Scientist: The target is L-2,4-diaminobutyric acid acetyltransferase from Sphingomonadaceae: MPDFSFRNPVAEDAQAIHDLIAACPPLDTNSLYCNLLQCTHFAETCVLAERDGEISGWISGYRLVHDPEAMFVWQVAVHERARGQGLGVAMLNALFQFPAVFDAVRLVTTVTPSNRGSRKMFANFARQQGLDLEIRPCFDRERHLGGAHESEELISIGPLDTASLTF

The starting design is a 69-residue minibinder: SEKEKIIEEAKKEAKERIKELRRFYREKIKNSGEGESYKYAKQFLEERKEIIKAVKEKARKELEELDKQ

This is the structural model for those sequences.
């Protein structure tokens, strides 16, 4: 991925990350304070992509408290000017090389059915790594999301321990 | 079938060897500075790749021997 660099965030990045997410409809925005917590307490499991001194991409996430072998990917934001270059997959590749993430066994995330861009990105990541991808119901529009927010499906990719054991 | 058994044993071997490797590198990183931690994370990923390659090659040979029978 030419010209992009990848790193964990620091507290000073929170405003720029907040602005990036706001510039990426239809992503749900978070409070600035939420982004600040991601850039401090969860910094080691998040990744920023930069080019020419500007933030071009962001992935937030954390290891599941009750299943720490699973790495949960929360949000993926790619600035409009950086789209179509495979940056989402490149950020995932960088994220899974970080010391706090390298030993995860599964990637888990939730995506709405209408979010075809994110669904394609995760499918591409799995395919390039030779990994299984499963989809199942997770959060229900009516039961969990108040009737207005589209249901979220769980995507599970892995196990990462046996990648490329196909014959 | 015997083919399925060979494949399942290969997956089990890879999983167990990678679990041991993961434990080893977690300890290394726990006791390390930031730059060393990134180095060890990369080393884990490379060694995992080598384990998978070795287990896959062993299974491939066993499957070939089975096909000759």
């Amino acid at each position: 991925m030419p010209d992009f660099s990848f790193r964990n965030p620091v507290a000073e990045d929170a405003q720029a990350i907040h602005d990036l997410i706001a510039a990426c409809p239809p992503l749900d925005t978070n409070s600035l304070y939420c982004n600040l917590l991601q850039c401090t307490h969860f910094a080691e499991t998040c990744v920023l992509a930069e080019r020419d001194g500007e933030i071009s991409g962001w992935i937030s996430g954390y290891r599941l408290v009750h299943d720490p072998e699973a790495m949960f990917v929360w949000q993926v934001a790619v600035h409009e000017r950086a789209r179509g270059q495979g940056l989402g997959v490149a950020m995932l590749n960088a994220l899974f090389q970080f010391p706090a993430v390298f030993d995860a066994v599964r990637l888990v995330t939730t995506v709405t059915p209408s979010n075809r861009g994110s669904r394609k990105m995760f499918a591409n990541f799995a395919r390039q790594q030779g990994l299984d991808l499963e989809i199942r119901p997770c959060f229900d529009r009516e039961r969990h999301l108040g009737g207005a927010h589209e249901s979220e499906e769980l995507i599970s990719i892995g196990p990462l321990d046996t990648a490329s054991l196909t014959f | 079938s015997e083919k399925e058994k060979i494949i399942e044993e290969a997956k089990k071997e890879a999983k167990e060897r990678i679990k041991e490797l993961r434990r080893f590198y977690r300890e290394k990183i726990k006791n390390s500075g930031e730059g060393e931690s990134y180095k060890y994370a990369k080393q884990f990923l490379e060694e995992r790749k080598e384990i998978i390659k070795a287990v896959k090659e062993k299974a491939r040979k066993e499957l070939e021997e089975l096909d000759k029978q």

Where do they meet?

Colleague: Two binder helices lie against mostly loop residues of the target: a patch around Q97, P99, F102 and D103, and the tail from D161 to F167. All structures and outcomes here are computed, not measured.

Scientist: The first trial combines R22->K and S37->A. Binder R22 forms a salt bridge with target D161 and packs against D103, while S37 rests on target P99.

Colleague: The pair ranks higher and becomes the incumbent, the design to beat. Both new residues keep those contacts. Binder R26 stops packing on target D103 but also escapes the like charge of target R63. Neither substitution can be credited alone.

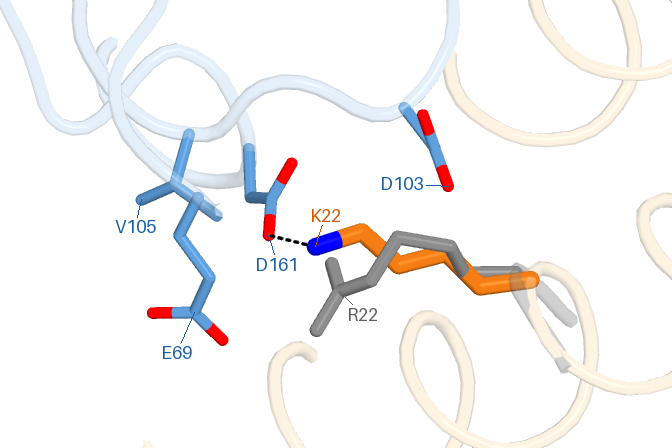
R22->K near target D103 and D161, with the old side chain gray, the new one orange and target residues blue. In every panel, a dashed line is a polar contact in that particular model; the text counts only contacts that most of the models share.

Scientist: What about A14->D with R26->H? Binder A14 grazes target L165, and R26 pairs with target D103.

Colleague: That underperforms in silico, with no reliable pose. A charge beside leucine or a lost salt bridge could each be responsible.

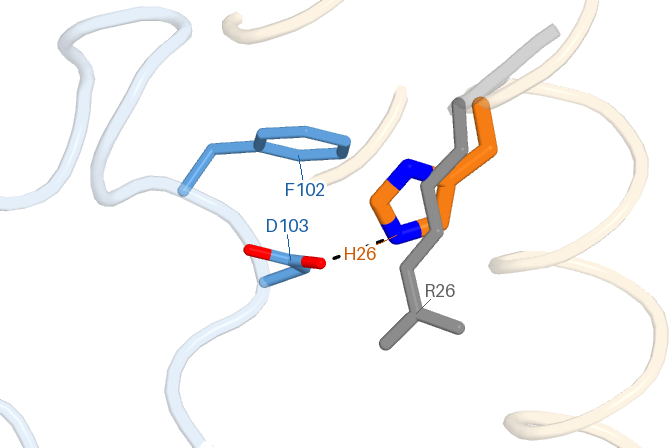
R26->H beside target F102 and D103.

Scientist: And R26->M alone, at that same salt bridge to target D103?

Colleague: Predicted affinity is far lower, and the binder's placement is uncertain. Neither methionine nor a mostly neutral histidine supplies arginine's charge, which suggests the pairing matters.

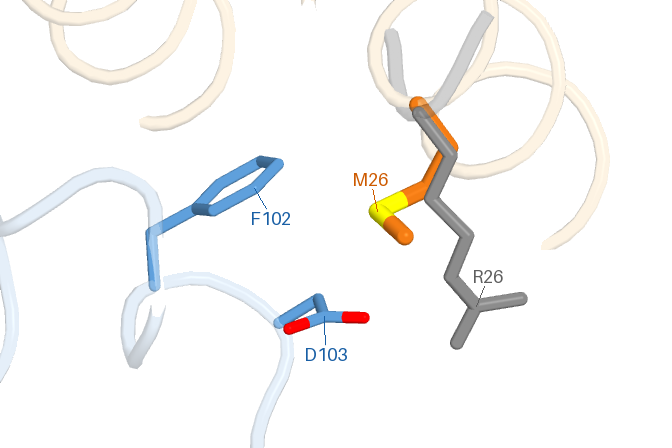
R26->M with target F102 and D103.

Scientist: K15->D reverses a charge on the binder, where lysine only brushes target T162.

Colleague: The ranking is essentially unchanged, so the incumbent stays. Aspartate brushes T162 too, and so marginal a contact seems indifferent to charge.

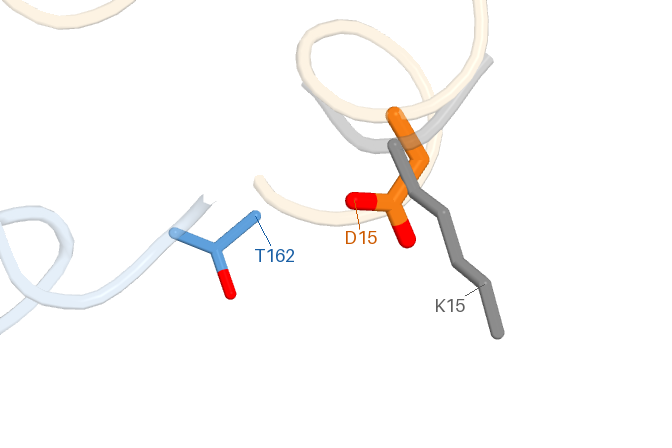
K15->D next to target T162.

Scientist: How does A37->I fare? The binder's alanine sits against target P99.

Colleague: It is far inferior by the score and yields no dependable pose. Serine and alanine both fit here, so the branched isoleucine is probably too bulky.

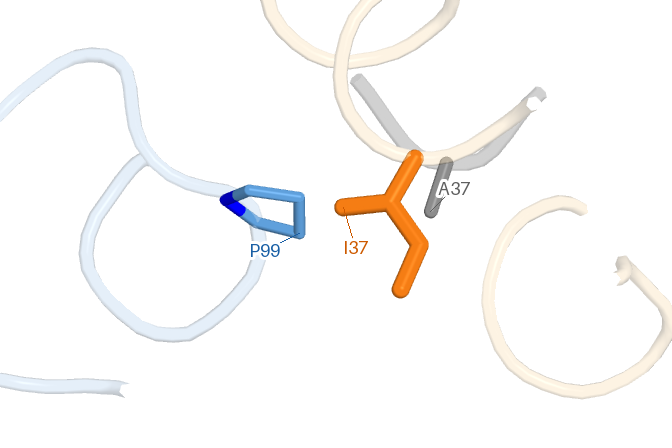
A37->I near target P99, with the variant laid onto the earlier design's pose.

Scientist: One helical turn along comes A41->M, where alanine packs on target F102.

Colleague: It ranks far lower, without a trustworthy pose. A small side chain presumably lets the helix lie close to the ring, and methionine would push it away.

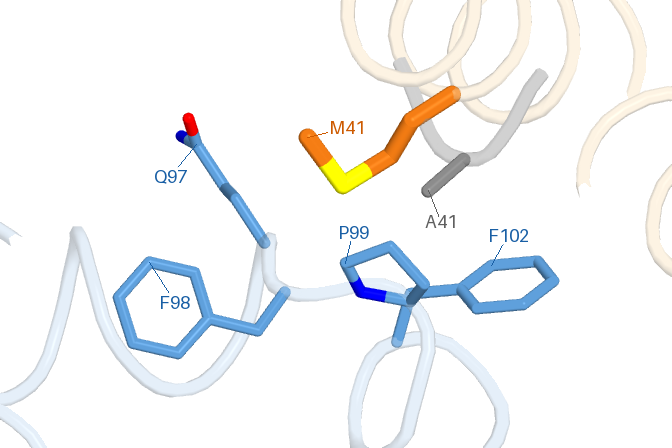
A41->M among target Q97, F98, P99 and F102.

Scientist: L63->Q changes a binder leucine that just reaches target F167.

Colleague: The two are about level, and leucine stays. Glutamine makes no lasting contact with the target, so that light touch apparently contributes little.

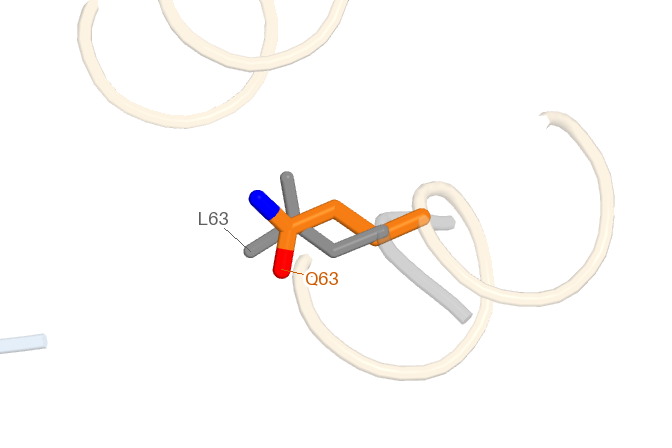
L63->Q, with the old binder laid onto the new pose and no target residue close enough to draw.

Scientist: What of I52->L? The binder's isoleucine lies against target S164 and L165.

Colleague: Leucine outperforms it in silico and is carried forward. It packs on target T162 and L165. Binder K22 gains a hydrogen bond to the backbone of target D103, while binder K11 loses its packing on L165. Moving the branch farther from the helix may seat the tail better.

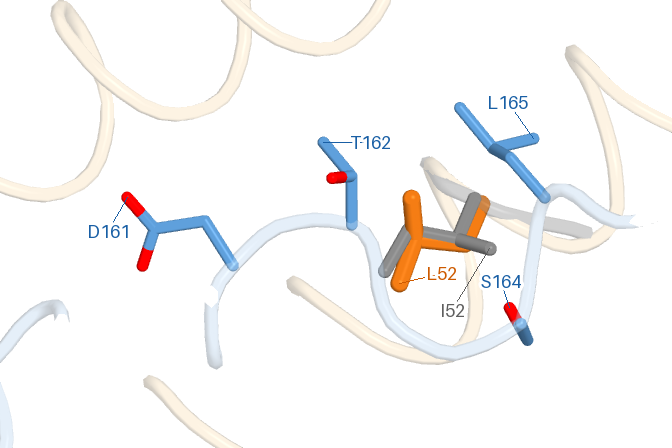
I52->L alongside target D161, T162, S164 and L165.

Scientist: Then K22->E. That lysine packs on target D103, bonds to its backbone and forms a salt bridge with target D161.

Colleague: Predicted affinity is much lower. Glutamate still touches D103, but now puts like charges together and loses both polar links. Binder R48 also loses its bridge to D161. Binder K15 picks one up and K11 regains target L165, but these apparently cannot offset an acid in an acidic patch.

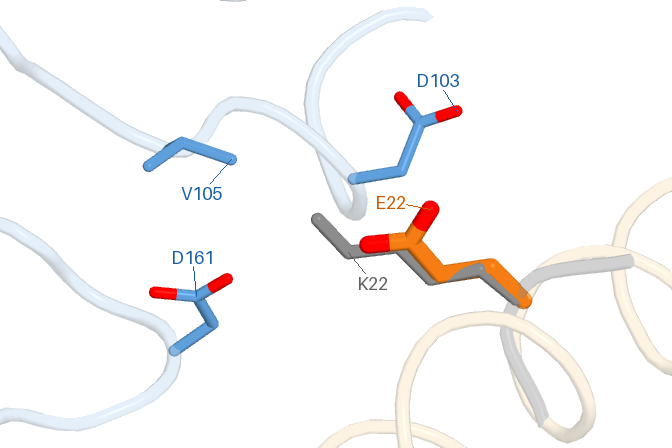
K22->E near target D103, V105 and D161.

Scientist: I7->M alters a binder residue resting on target F167.

Colleague: It is effectively a tie, so it is not kept. Methionine covers the same ring, and either nonpolar chain seems adequate.

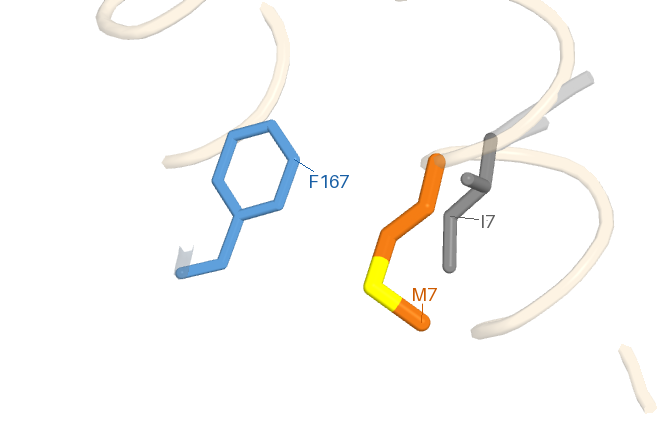
I7->M beside target F167.

Scientist: And K11->P, where the binder's lysine now only skims target L165?

Colleague: The ranking hardly moves, and lysine remains. Proline lightly touches target T162 and L165, and binder A10 settles on target F167. Proline usually strains a helix, and the contacts don't explain why it is tolerated.

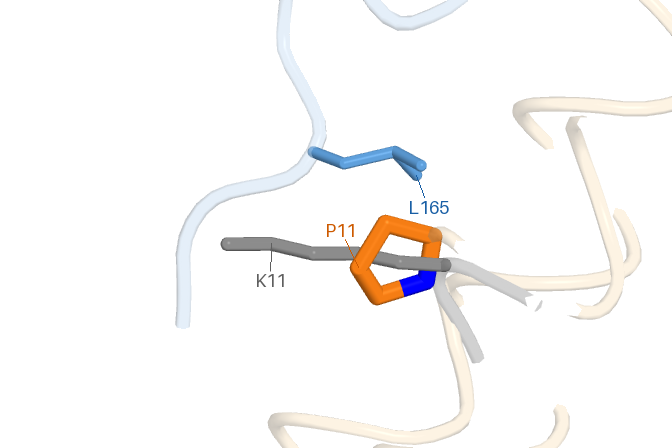
K11->P next to target L165.

Scientist: L45->V shortens a binder side chain that packs on target Q97.

Colleague: Valine is superior by the score and joins the incumbent. It keeps the Q97 contact, while binder A41 gains target P99, and binder K11 and V55 pack on target L165. The smaller residue may allow a closer fit, although the bridge from binder R48 to target D161 is lost.

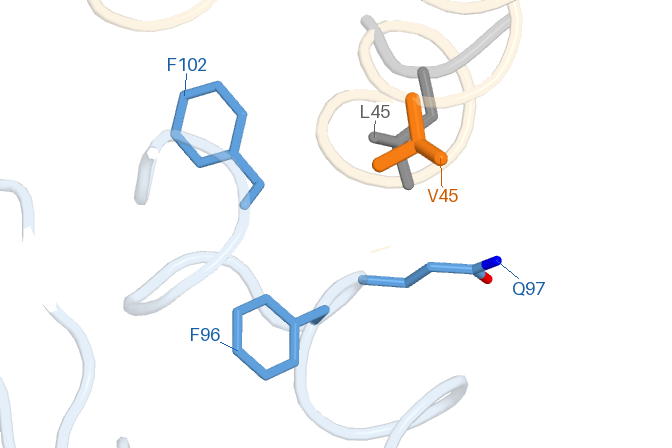
L45->V with target F96, Q97 and F102.

Scientist: How about K42->L with F44->L? Binder K42 is at the fringe of target Q97, and F44 lies on target F102.

Colleague: Together they underperform badly in silico, and no convincing pose emerges. Losing the contact between aromatic rings is a plausible cause, but the substitutions are not separated.

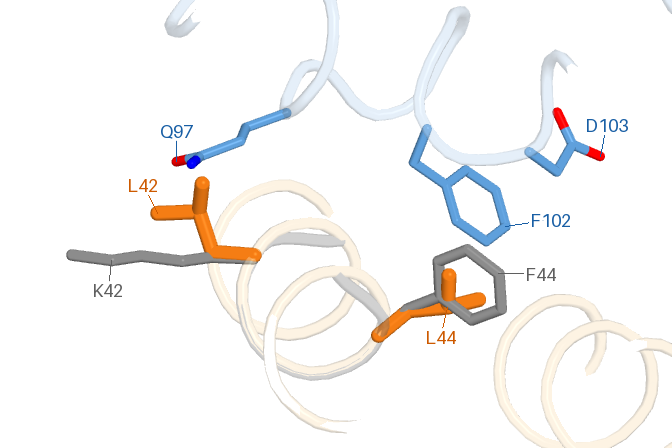
F44->L and K42->L near target Q97, F102 and D103, with the variant laid onto the earlier design's pose.

Scientist: I7->K comes with R60->E. Binder I7 packs on target F167, which R60 scarcely reaches.

Colleague: This ranks higher, and both are kept. K7 and E60 each pack on F167, probably through their methylene groups. Binder A10 joins them as K56 leaves the ring, L52 adds target A163, and R48 recovers its bridge to target D161. Which substitution drives the gain is unresolved.

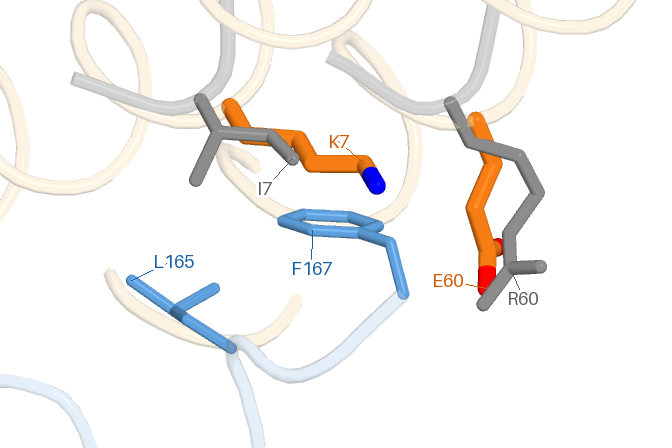
I7->K and R60->E around target L165 and F167.

Scientist: Y38->N replaces a binder tyrosine that hydrogen-bonds to target N8 and packs on target F98 and P99.

Colleague: Predicted affinity is about the same, and tyrosine stays. Asparagine retains only the P99 contact, so the others appear dispensable.

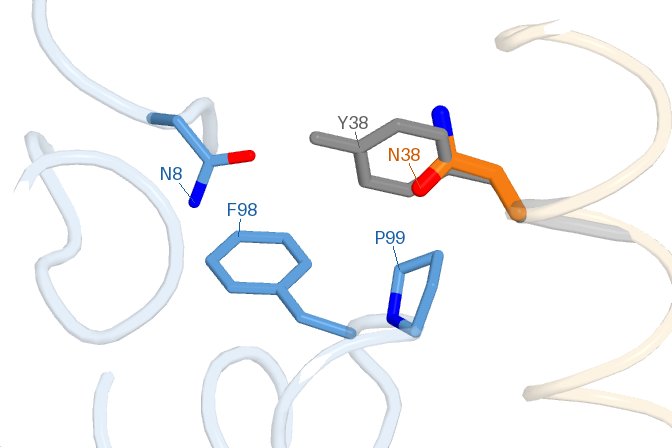
Y38->N with target N8, F98 and P99.

Scientist: What about Y38->Q, changing that same tyrosine, with K61->R? Binder K61 has no stable contact with the target.

Colleague: The pair ranks alongside the incumbent and is not adopted. Glutamine trades tyrosine's contacts for a hydrogen bond to the backbone of target Q97, and R61 stays unengaged. Position 38 again looks permissive.

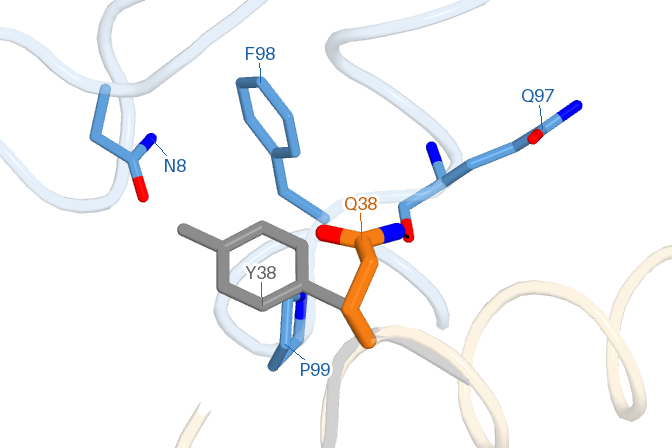
Y38->Q near target N8, Q97, F98 and P99.

Scientist: Which design is best overall?

Colleague: The one carrying R22->K, S37->A, I52->L, L45->V, I7->K and R60->E. It ranks far higher than the start, with a confidently predicted interface: SEKEKIKEEAKKEAKERIKELKRFYREKIKNSGEGEAYKYAKQFVEERKEILKAVKEKAEKELEELDKQ

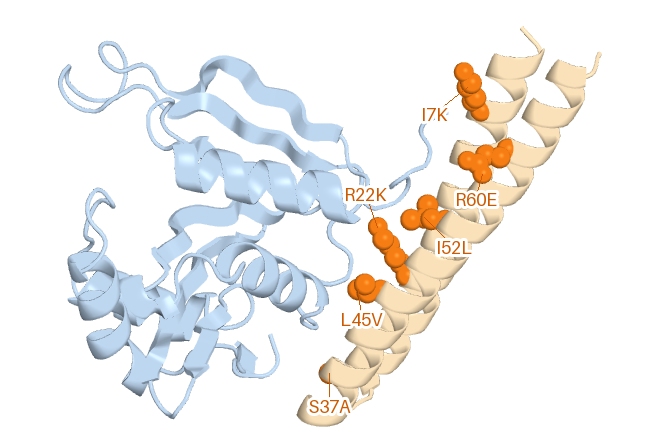
The final complex, with the target pale blue, the binder pale orange and side chains that differ from the start as orange spheres.

Scientist: So what does this target want from a binder?

Colleague: The predictions favor positive residues at binder positions 22 and 26, facing target D103 and D161. Against target P99 and F102, they favor small residues at 37 and 41, flanked by Y25, I29 and probably an aromatic at 44. Valine is preferred to leucine at 45, by target Q97.

Along the target's tail, they favor leucine at binder position 52, against L165, and side chains with enough carbon to cover F167, even charged ones such as K7 and E60 together. Binder positions 11, 15, 38 and 63 tolerate the substitutions tried. The predictions argue against an acid at 22, removing the charge at 26, and bulk at 37 or 41.